# Antibody recognition of the ribosomal silencing factor RsfS

This site on bacterial RsfS poses a mixed chemical problem. Aromatic and aliphatic side chains lie among several carboxylates, so a binder has to cover nonpolar surface without leaving charged groups short of partners. The binder here is an antibody Fv. All structures, and the effect of every sequence change, are inferred by computation rather than measured.

Target: MQGTELQQFVIDKLEDSKAQDIVSIDVRGKSNITDCMVICTGTSNRHLMSVAHNLVDDCREAGIMPLGVEGQGISDWIIVDLGELMVHVMQEDSRRMYELEKLWS

Starting Fv: VH: QVQLVQSGAEVKKPGASVKVSCKASGYSSLLDRYNWMRQAPGQGLEWMGWIIPVYLKTTYADKFQGRVTFTLDTSISTAYMELSRLRSDDTAVYYCARDNPSTGIPFAYWGQGTLVTVSS VL: DVVMTQSPLSLPVTLGQPASISCRSSQSLVLNSGRNYLHWYLQKPGQSPQLLIYLASNRASGVPDRFSGSGSGTDFTLKISRVEAEDVGVYYCMQSRERPWTFGQGTKLEIK

Here is the predicted structure of the unmutated complex.
């Protein structure tokens, strides 16, 4: 699973986990480390953990092995690195503070 | 548990550049935000900006925009701050500080500081 | 820029007595989460700053419980219930609500 199919799979799983304000940005030709950045918001540390954990489990069940997961534990920001797609699960305050979405504008 | 070790003191002439290093002990994380601050002699602390390992995203305080560059070599867990077109009022101790990624606490860990003296 | 104003700037204290440091911001430090993005640091003589209190009222790991932080919005207080010799140094408040992040002028605590 790759490209647009992977992107839609990830978005669907984030929606299933009730992640908020899901944004997908095509960074092909703009980033050396990924093709697509997906950002979403969780409402609490527990919710962020649940979203990321469910995404990782769903990826593994589909034969997709994450390259890495950062920020596990009690965190305001979790990254799930799928290679061509990088998923950011953030609390609202952290999402505004780091302004990752502005990198590409 | 987390230690930040900075490069040694520097003496520079006006108009030159300086590059300060900040080596972190232990594992590198994409969430390890590296902040840079300075403290002029007898003065308070001034935030210069940060670099985040993910996408190597930099943010500079407006005062330093155009004169400072932050870089990060993740393979050796070392952040760098380069300040150009130095002036005498850039004489200060320069600090790196790393946030606690699990809580978002700013400046949880500090380097020992690097004295940069700018004199003619 | 958010201006952080500390009071007093010089604080001589007798050992064992309480101390209180005020920090006022030019605008509210609250964001959508309800958190107050105000932090306290101590710079002991000849040392780097060290974190004492984060998000207005939370003690950092290893900080003695004689240190406490309180306040909300624009007015914040750091209290030391019983000053010890090791508490000597300059105390800074710092805001991380709005860039650039800014520090107060510092409060120099000394034993008289």
């Amino acid at each position: 699973m790759q490209g647009t199919e992977l992107q839609q799979f990830v978005i669907d799983k984030l929606e299933d986990s009730k992640a908020q304000d899901i944004v997908s940005i095509d960074v092909r030709g703009k980033s050396n480390i990924t093709d697509c950045m997906v950002i979403c918001t969780g409402t609490s540390n527990r919710h962020l953990m649940s979203v990321a954990h469910n995404l990782v489990d769903d990826c593994r069940e589909a034969g997709i092995m994450p390259l890495g997961v950062e920020g596990q534990g009690i965190s305001d920001w979790i990254i799930v690195d799928l290679g061509e797609l990088m998923v950011h699960v953030m609390q609202e305050d952290s999402r505004r503070m780091y302004e990752l979405e502005k990198l590409w504008s | 548990q987390v230690q930040l070790v900075q490069s040694g003191a520097e003496v520079k002439k006006p108009g030159a550049s300086v590059k300060v290093s900040c080596k972190a002990s232990g594992y590198s994380s994409l969430l390890d935000r590296y902040n840079w601050m300075r403290q002029a002699p007898g003065q308070g602390l001034e935030w210069m900006g940060w670099i985040i390992p993910v996408y190597l995203k930099t943010t500079y305080a407006d005062k330093f925009q155009g004169r400072v560059t932050f870089t990060l070599d993740t393979s050796i867990s070392t952040a760098y701050m380069e300040l150009s077109r130095l002036r005498s009022d850039d004489t200060a101790v320069y600090y790196c500080a790393r946030d606690n990624p699990s809580t978002g606490i700013p400046f949880a860990y500090w380097g020992q500081g690097t004295l940069v003296t700018v004199s003619s | 820029d958010v201006v952080m104003t500390q009071s007093p700037l010089s604080l001589p204290v007798t050992l064992g007595q309480p101390a209180s440091i005020s920090c006022r911001s030019s605008q509210s430090l609250v964001l959508n989460s309800g958190r107050n993005y105000l932090h306290w640091y101590l710079q002991k003589p000849g040392q780097s700053p060290q974190l004492l209190i984060y998000l207005a009222s939370n003690r950092a790991s290893g900080v003695p419980d004689r240190f406490s932080g309180s306040g909300s919005g624009t007015d914040f207080t750091l209290k030391i219930s019983r000053v010890e010799a090791e508490d000597v140094g300059v105390y800074y408040c710092m805001q991380s609500r709005e860039r650039p992040w800014t520090f107060g002028q510092g409060t120099k605590l000394e034993i008289k």

HC and LC mark the antibody's heavy and light chains, and residues with no chain label belong to RsfS. Numbering is sequential along each chain and follows no antibody scheme. Each step makes one or two replacements in the reference, the best design so far, which is initially the starting Fv. Replacements carry forward only if they improve on it.

## 1. LC S33I/R35T

When LC S33I/R35T is introduced into the reference, predicted binding declines sharply. In CDR-L1, LC S33 hydrogen-bonds to D93 through both side chain and backbone, and LC R35 forms a salt bridge with D76. The variant cannot be placed reliably on the target. Losing both a hydroxyl and a positive charge opposite two acids is a plausible cause, though their shares cannot be separated.

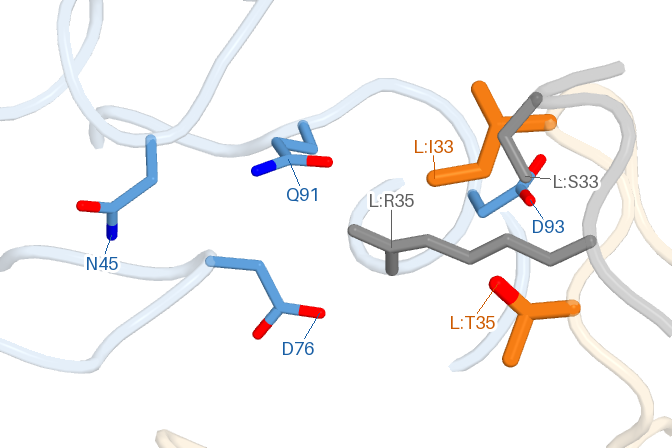
LC S33I/R35T near N45, D76, Q91 and D93, with old side chains in gray, new ones in orange and target residues in blue. Each close-up shows one of several predicted models, with close polar atoms joined by dashes; a bond that most other predictions lack is treated as absent in the text.

## 2. HC S102Y

The HC S102Y replacement compromises predicted affinity for RsfS. The CDR-H3 serine lies lightly against the target loop at I74, S75 and D76, while tyrosine only grazes Q72 and I74. The ring gains no substantial packing and may be too bulky to let the two loops approach.

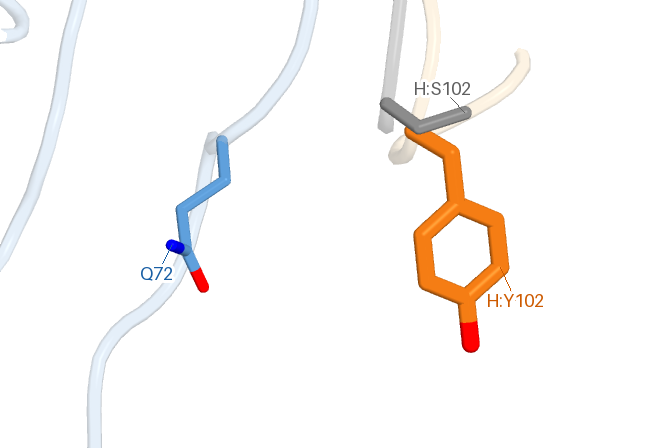
HC S102Y beside Q72, with the old binder laid onto the new pose.

## 3. HC L31Y

HC L31Y is predicted to render the antibody less potent at binding than the reference. This CDR-H1 leucine rests against E70, W77 and I79. With tyrosine, no dependable binding geometry emerges, which suggests that a space suited to a branched aliphatic group does not readily accept a longer, rigid ring.

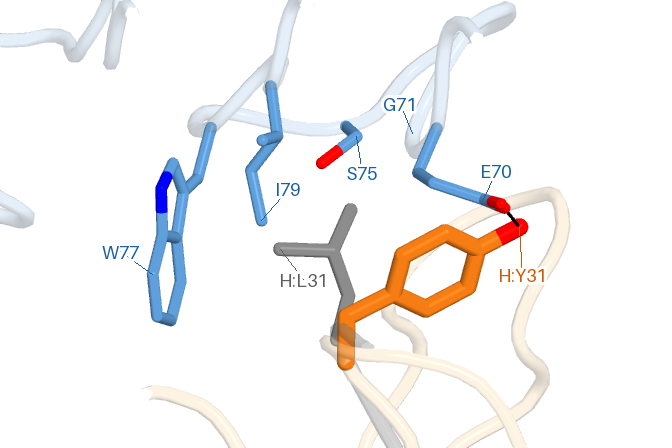
HC L31Y among E70, G71, S75, W77 and I79.

## 4. HC W50M/P101Q

With HC W50M/P101Q in the reference, modelled binding declines steeply. HC W50 in CDR-H2 only brushes M97, and HC P101 in CDR-H3 has no consistent partner, so direct contacts do not explain the loss. The variant's placement is uncertain, and either original residue may help shape the binding loops.

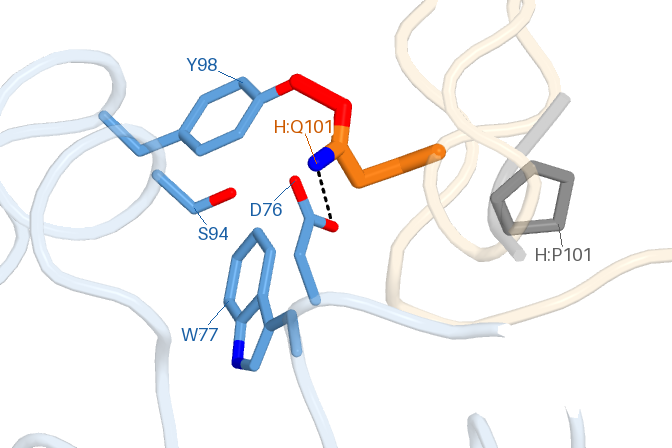
HC P101Q with D76, W77, S94 and Y98.

## 5. HC Y55M/LC N32Q

The HC Y55M/LC N32Q pair severely compromises computed affinity. HC Y55 in CDR-H2 nestles among M37, M86, H88, L103 and W104 and hydrogen-bonds to H88, whereas LC N32 merely skims E92 and D93. The variant has no trustworthy pose. The tyrosine looks like the larger loss, but this step alone cannot apportion the damage.

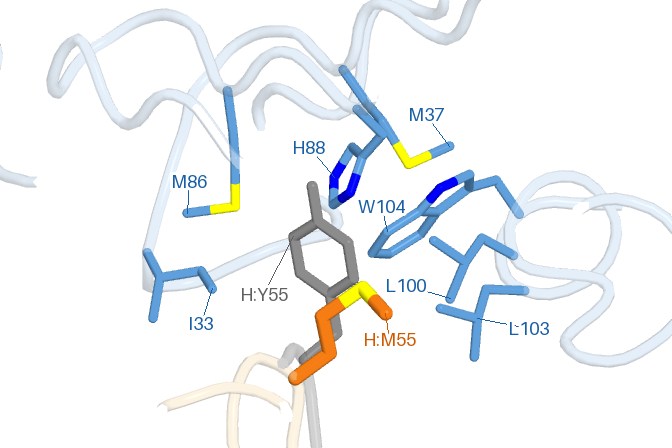
HC Y55M near M37, M86, H88, L103 and W104, with the variant laid onto the earlier design's pose.

## 6. HC Y55M

HC Y55M alone is expected to make the antibody a weaker binder than the reference. Methionine contacts M37, L100 and W104, and HC L30 picks up M86, but the ring's contacts with H88 and L103 disappear along with the hydrogen bond. A flexible nonpolar chain apparently replaces only part of what tyrosine supplies. The loss is smaller than in step 5, suggesting that LC N32Q adds harm there.

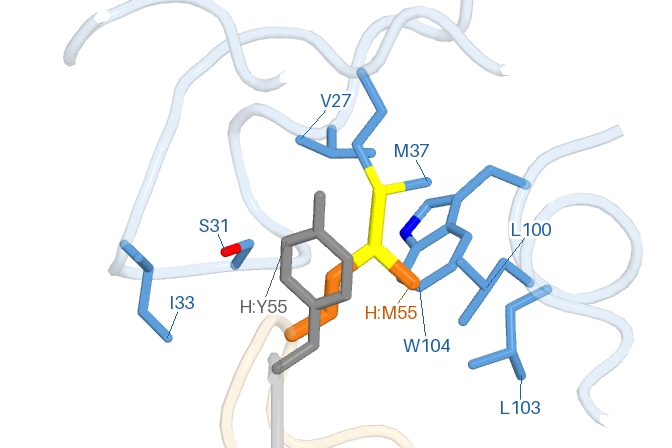
HC Y55M surrounded by I33, M37, L100, L103 and W104.

## 7. HC P101S/T103Y

When HC P101S/T103Y enters the reference, predicted binding declines. HC P101 has no stable contact and HC T103 only just reaches I74, so there is little direct interaction to lose. The variant's pose is unresolved. A change in CDR-H3 shape or flexibility is possible, but the contacts offer no explanation.

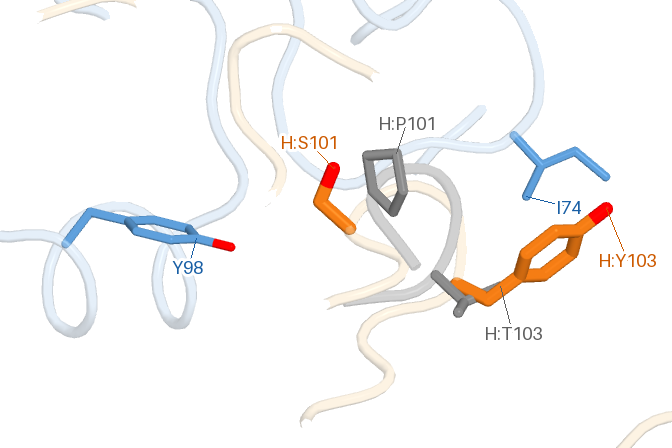
HC P101S/T103Y near I74 and Y98, with the variant laid onto the earlier design's pose.

## 8. HC S102Y/LC S33K

The HC S102Y/LC S33K pair greatly reduces predicted affinity, and no reliable complex emerges. HC S102 originally skirts I74, S75 and D76, while LC S33 hydrogen-bonds to D93. The result is worse than with the tyrosine alone in step 2, which implicates the lysine as well. Although its charge complements D93, its length probably cannot reproduce serine's close hydrogen bonding.

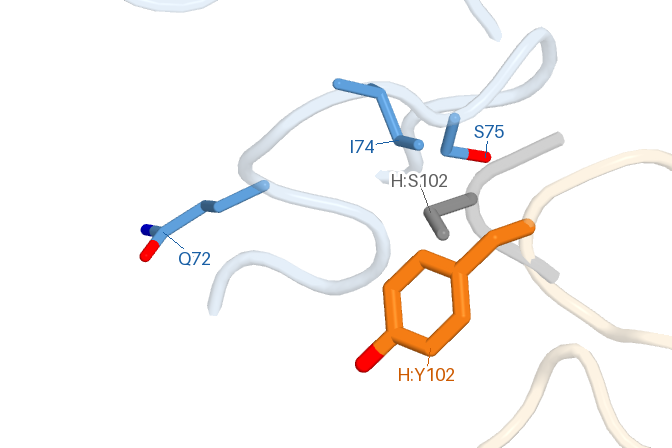
HC S102Y beside Q72, I74 and S75.

## 9. HC I52T

HC I52T is predicted to leave the antibody far less potent at binding. The CDR-H2 isoleucine leans on W77, and the threonine variant has no well-defined placement. Threonine keeps the branching but is smaller and more polar, so nonpolar bulk here seems important, whether for covering the indole or for supporting the loop.

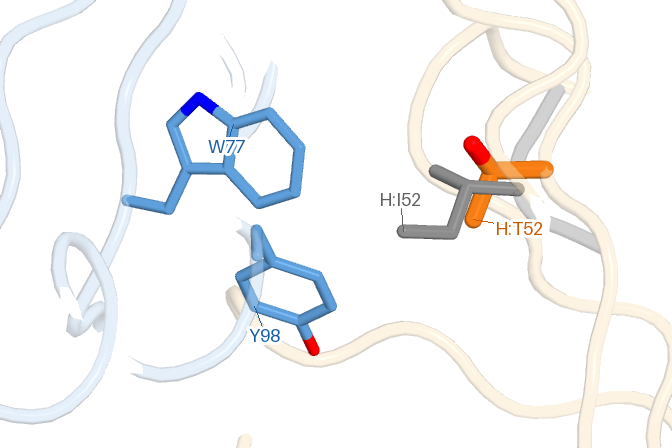
HC I52T next to W77 and Y98.

## 10. LC L31I/Y37W

On introducing LC L31I/Y37W, computed binding declines. Both original CDR-L1 residues press against D93, and LC Y37 also hydrogen-bonds to it. Isoleucine hardly reaches that aspartate, while tryptophan lies against M97 instead. The new nonpolar contact apparently does not repay the pair's loosened hold on D93.

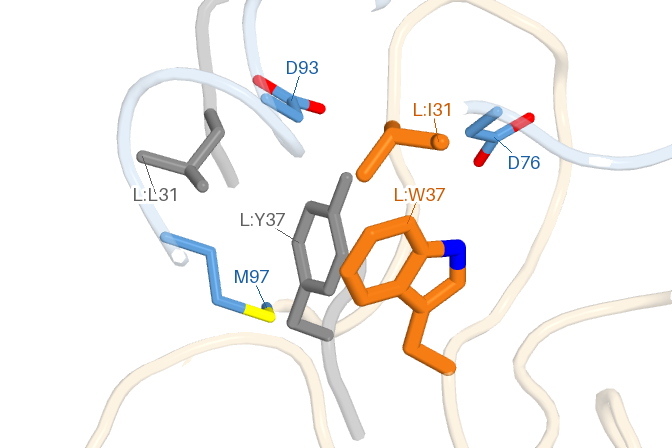
LC L31I/Y37W with D76, D93 and M97.

## 11. HC T103K

The HC T103K replacement spares predicted affinity. Threonine makes only glancing contact with I74, and lysine finds no lasting partner, probably staying in solvent. Positive charge near an acidic surface is evidently not enough for a gain, and the starting Fv remains the reference.

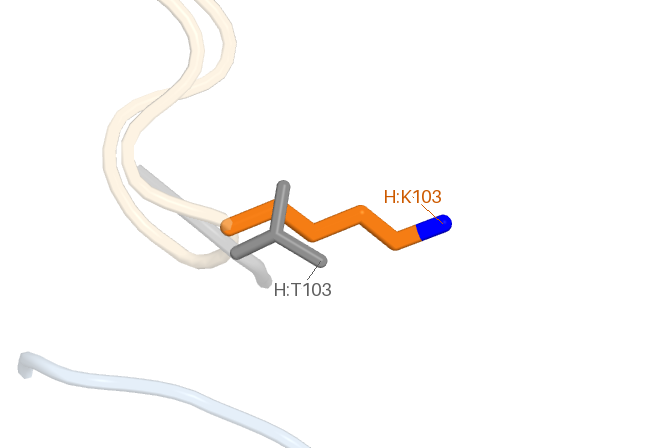
HC T103K, with no target residue close enough to be drawn.

## 12. HC R33L

HC R33L is predicted to render the antibody far more potent at binding. The CDR-H1 arginine lies against Y98 and hydrogen-bonds to it, whereas leucine keeps only the packing. Elsewhere, HC S102 gains a backbone-to-backbone hydrogen bond with D76, HC K57 meets W104 and LC L31 meets R96, while HC Y55 loses L103.

Leucine may avoid the cost of burying a charge beside an aromatic patch, and its smaller size may let neighbouring loops settle closer. This variant becomes the reference.

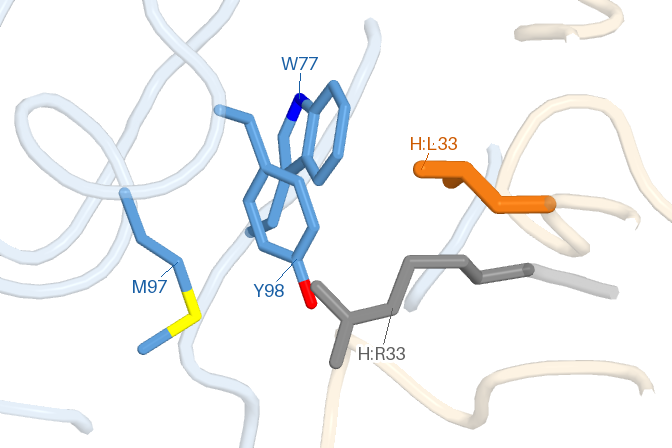
HC R33L beside W77, M97 and Y98.

## 13. HC P101A/LC R97V

When HC P101A/LC R97V is added to the new reference, predicted binding improves. HC P101 by now contacts W77 and Y98, and alanine retains both. In CDR-L3, LC R97 hydrogen-bonds to R96 through its backbone but brings two positive charges together. Valine keeps the bond without the charge. Relief of repulsion is a reasonable explanation, although neither replacement is tested alone. Both join HC R33L in the reference.

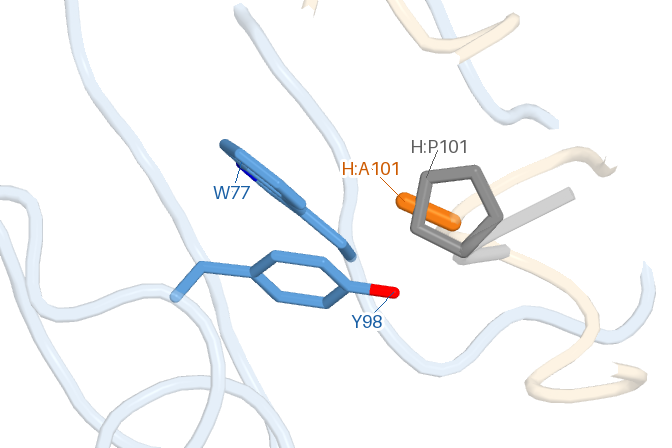
HC P101A against W77 and Y98.

## 14. LC N32P

The LC N32P replacement leaves modelled affinity about the same. In the reference, this asparagine sits against E92, hydrogen-bonds to it and makes a backbone hydrogen bond to D93. Proline keeps only the E92 packing, and LC V97 loses its bond to R96. A new salt bridge from LC R35 to D93 may compensate. The proline is not carried forward.

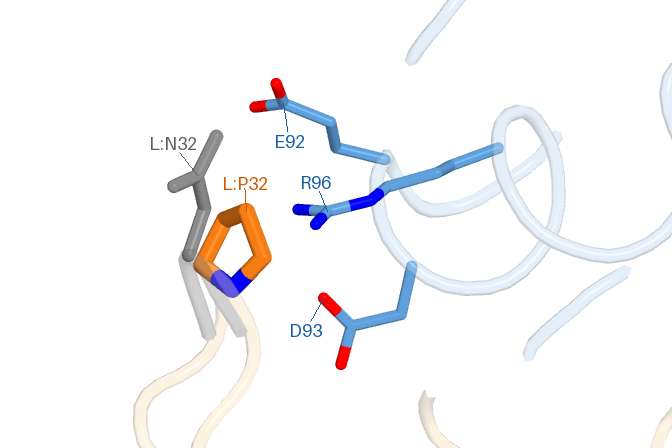
LC N32P near E92, D93 and R96.

## 15. HC Y55W

HC Y55W is expected to make the antibody less potent at binding than the reference. Tyrosine here contacts T34, M37, M86, H88, L103 and W104. Tryptophan keeps all of these and adds L100, and LC R35 gains a hydrogen bond to N45, but the hydrogen bond to H88 is lost. As with methionine, nonpolar contact seems unable to replace tyrosine's fit and hydroxyl.

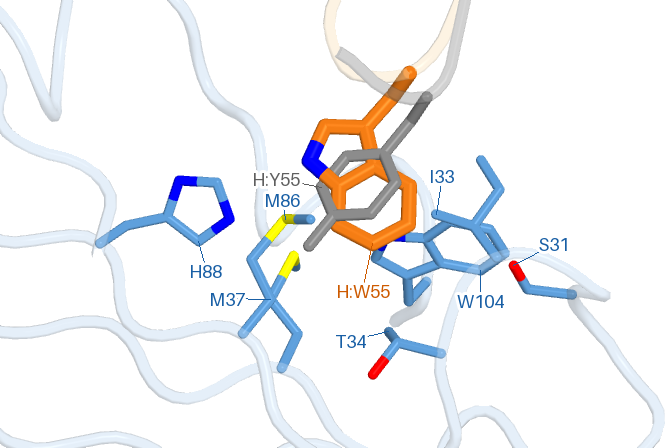
HC Y55W among T34, M37, M86, H88 and W104.

## 16. HC L30D/Y55F

With HC L30D/Y55F introduced, predicted binding falls sharply. HC L30 rests against E70, and aspartate puts a negative charge beside that carboxylate. Phenylalanine stays in the nonpolar pocket, exchanging T34 and M86 for I33 and L100, but cannot hydrogen-bond to H88. HC S29 gains a hydrogen bond to E70 without rescuing the design. Repulsion and the missing hydroxyl may both contribute.

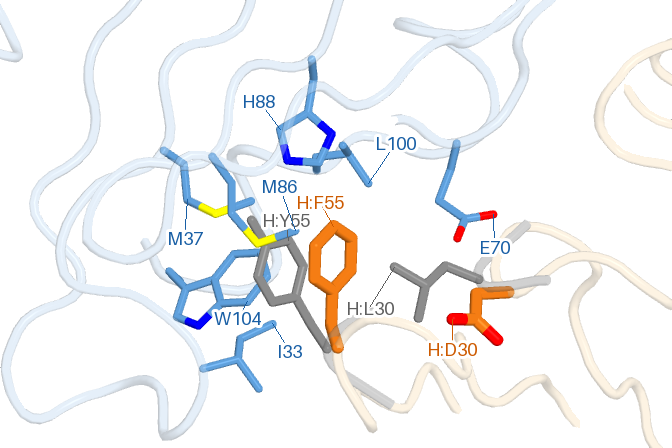
HC L30D/Y55F with M37, E70, M86, H88 and W104.

## 17. LC L31A

The LC L31A replacement spares computed affinity. Leucine lies against D93 and R96, which alanine scarcely reaches. Meanwhile HC Y55 adds contact with L100, and LC R35 hydrogen-bonds to N45. Either the leucine contributes little or these gains offset its removal. The reference is unchanged.

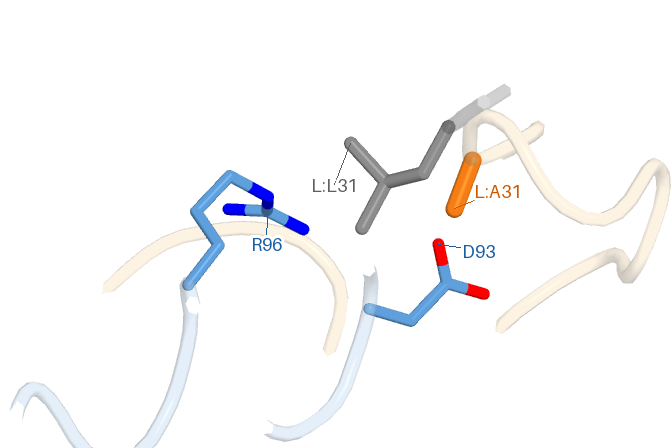
LC L31A opposite D93 and R96.

## The best design

The best design carries HC R33L/P101A and LC R97V. Its interface is confidently modelled, and it is predicted to bind far better than the starting Fv.

Final Fv: VH: QVQLVQSGAEVKKPGASVKVSCKASGYSSLLDLYNWMRQAPGQGLEWMGWIIPVYLKTTYADKFQGRVTFTLDTSISTAYMELSRLRSDDTAVYYCARDNASTGIPFAYWGQGTLVTVSS VL: DVVMTQSPLSLPVTLGQPASISCRSSQSLVLNSGRNYLHWYLQKPGQSPQLLIYLASNRASGVPDRFSGSGSGTDFTLKISRVEAEDVGVYYCMQSVERPWTFGQGTKLEIK

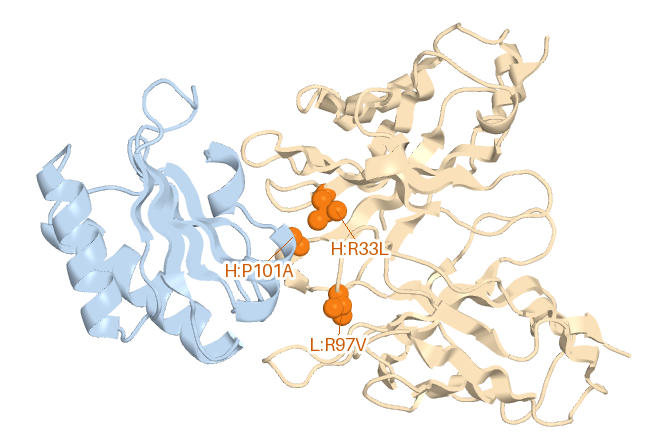
The final complex, with RsfS in pale blue, the antibody in pale orange and side chains that differ from the start as orange spheres.

## What RsfS wants from a binder

The predictions favor compact nonpolar side chains around W77, I79 and Y98: leucine at HC 31 and HC 33, with isoleucine retained at HC 52. Leucine in place of arginine at HC 33 gives the clearest gain, even at the price of a hydrogen bond. The pocket around M37, H88 and W104 prefers tyrosine at HC 55, the only residue tried that both fills it and hydrogen-bonds to H88.

On the polar side, the favored design holds D93 with LC S33 and LC Y37, and D76 with LC R35 and the backbone of a small HC S102. LC E98 pairs with R96, LC R99 pairs with E99 and LC W101 covers M97, though these positions are not varied. Alanine at HC 101 and neutral valine at LC 97 are favored as a pair.

The predictions argue against large rings at HC 31 or HC 102, a polar residue at HC 52, and disturbing the hydroxyls that meet D93. Like charges beside E70 or R96 also appear best avoided, although that evidence comes only from paired replacements.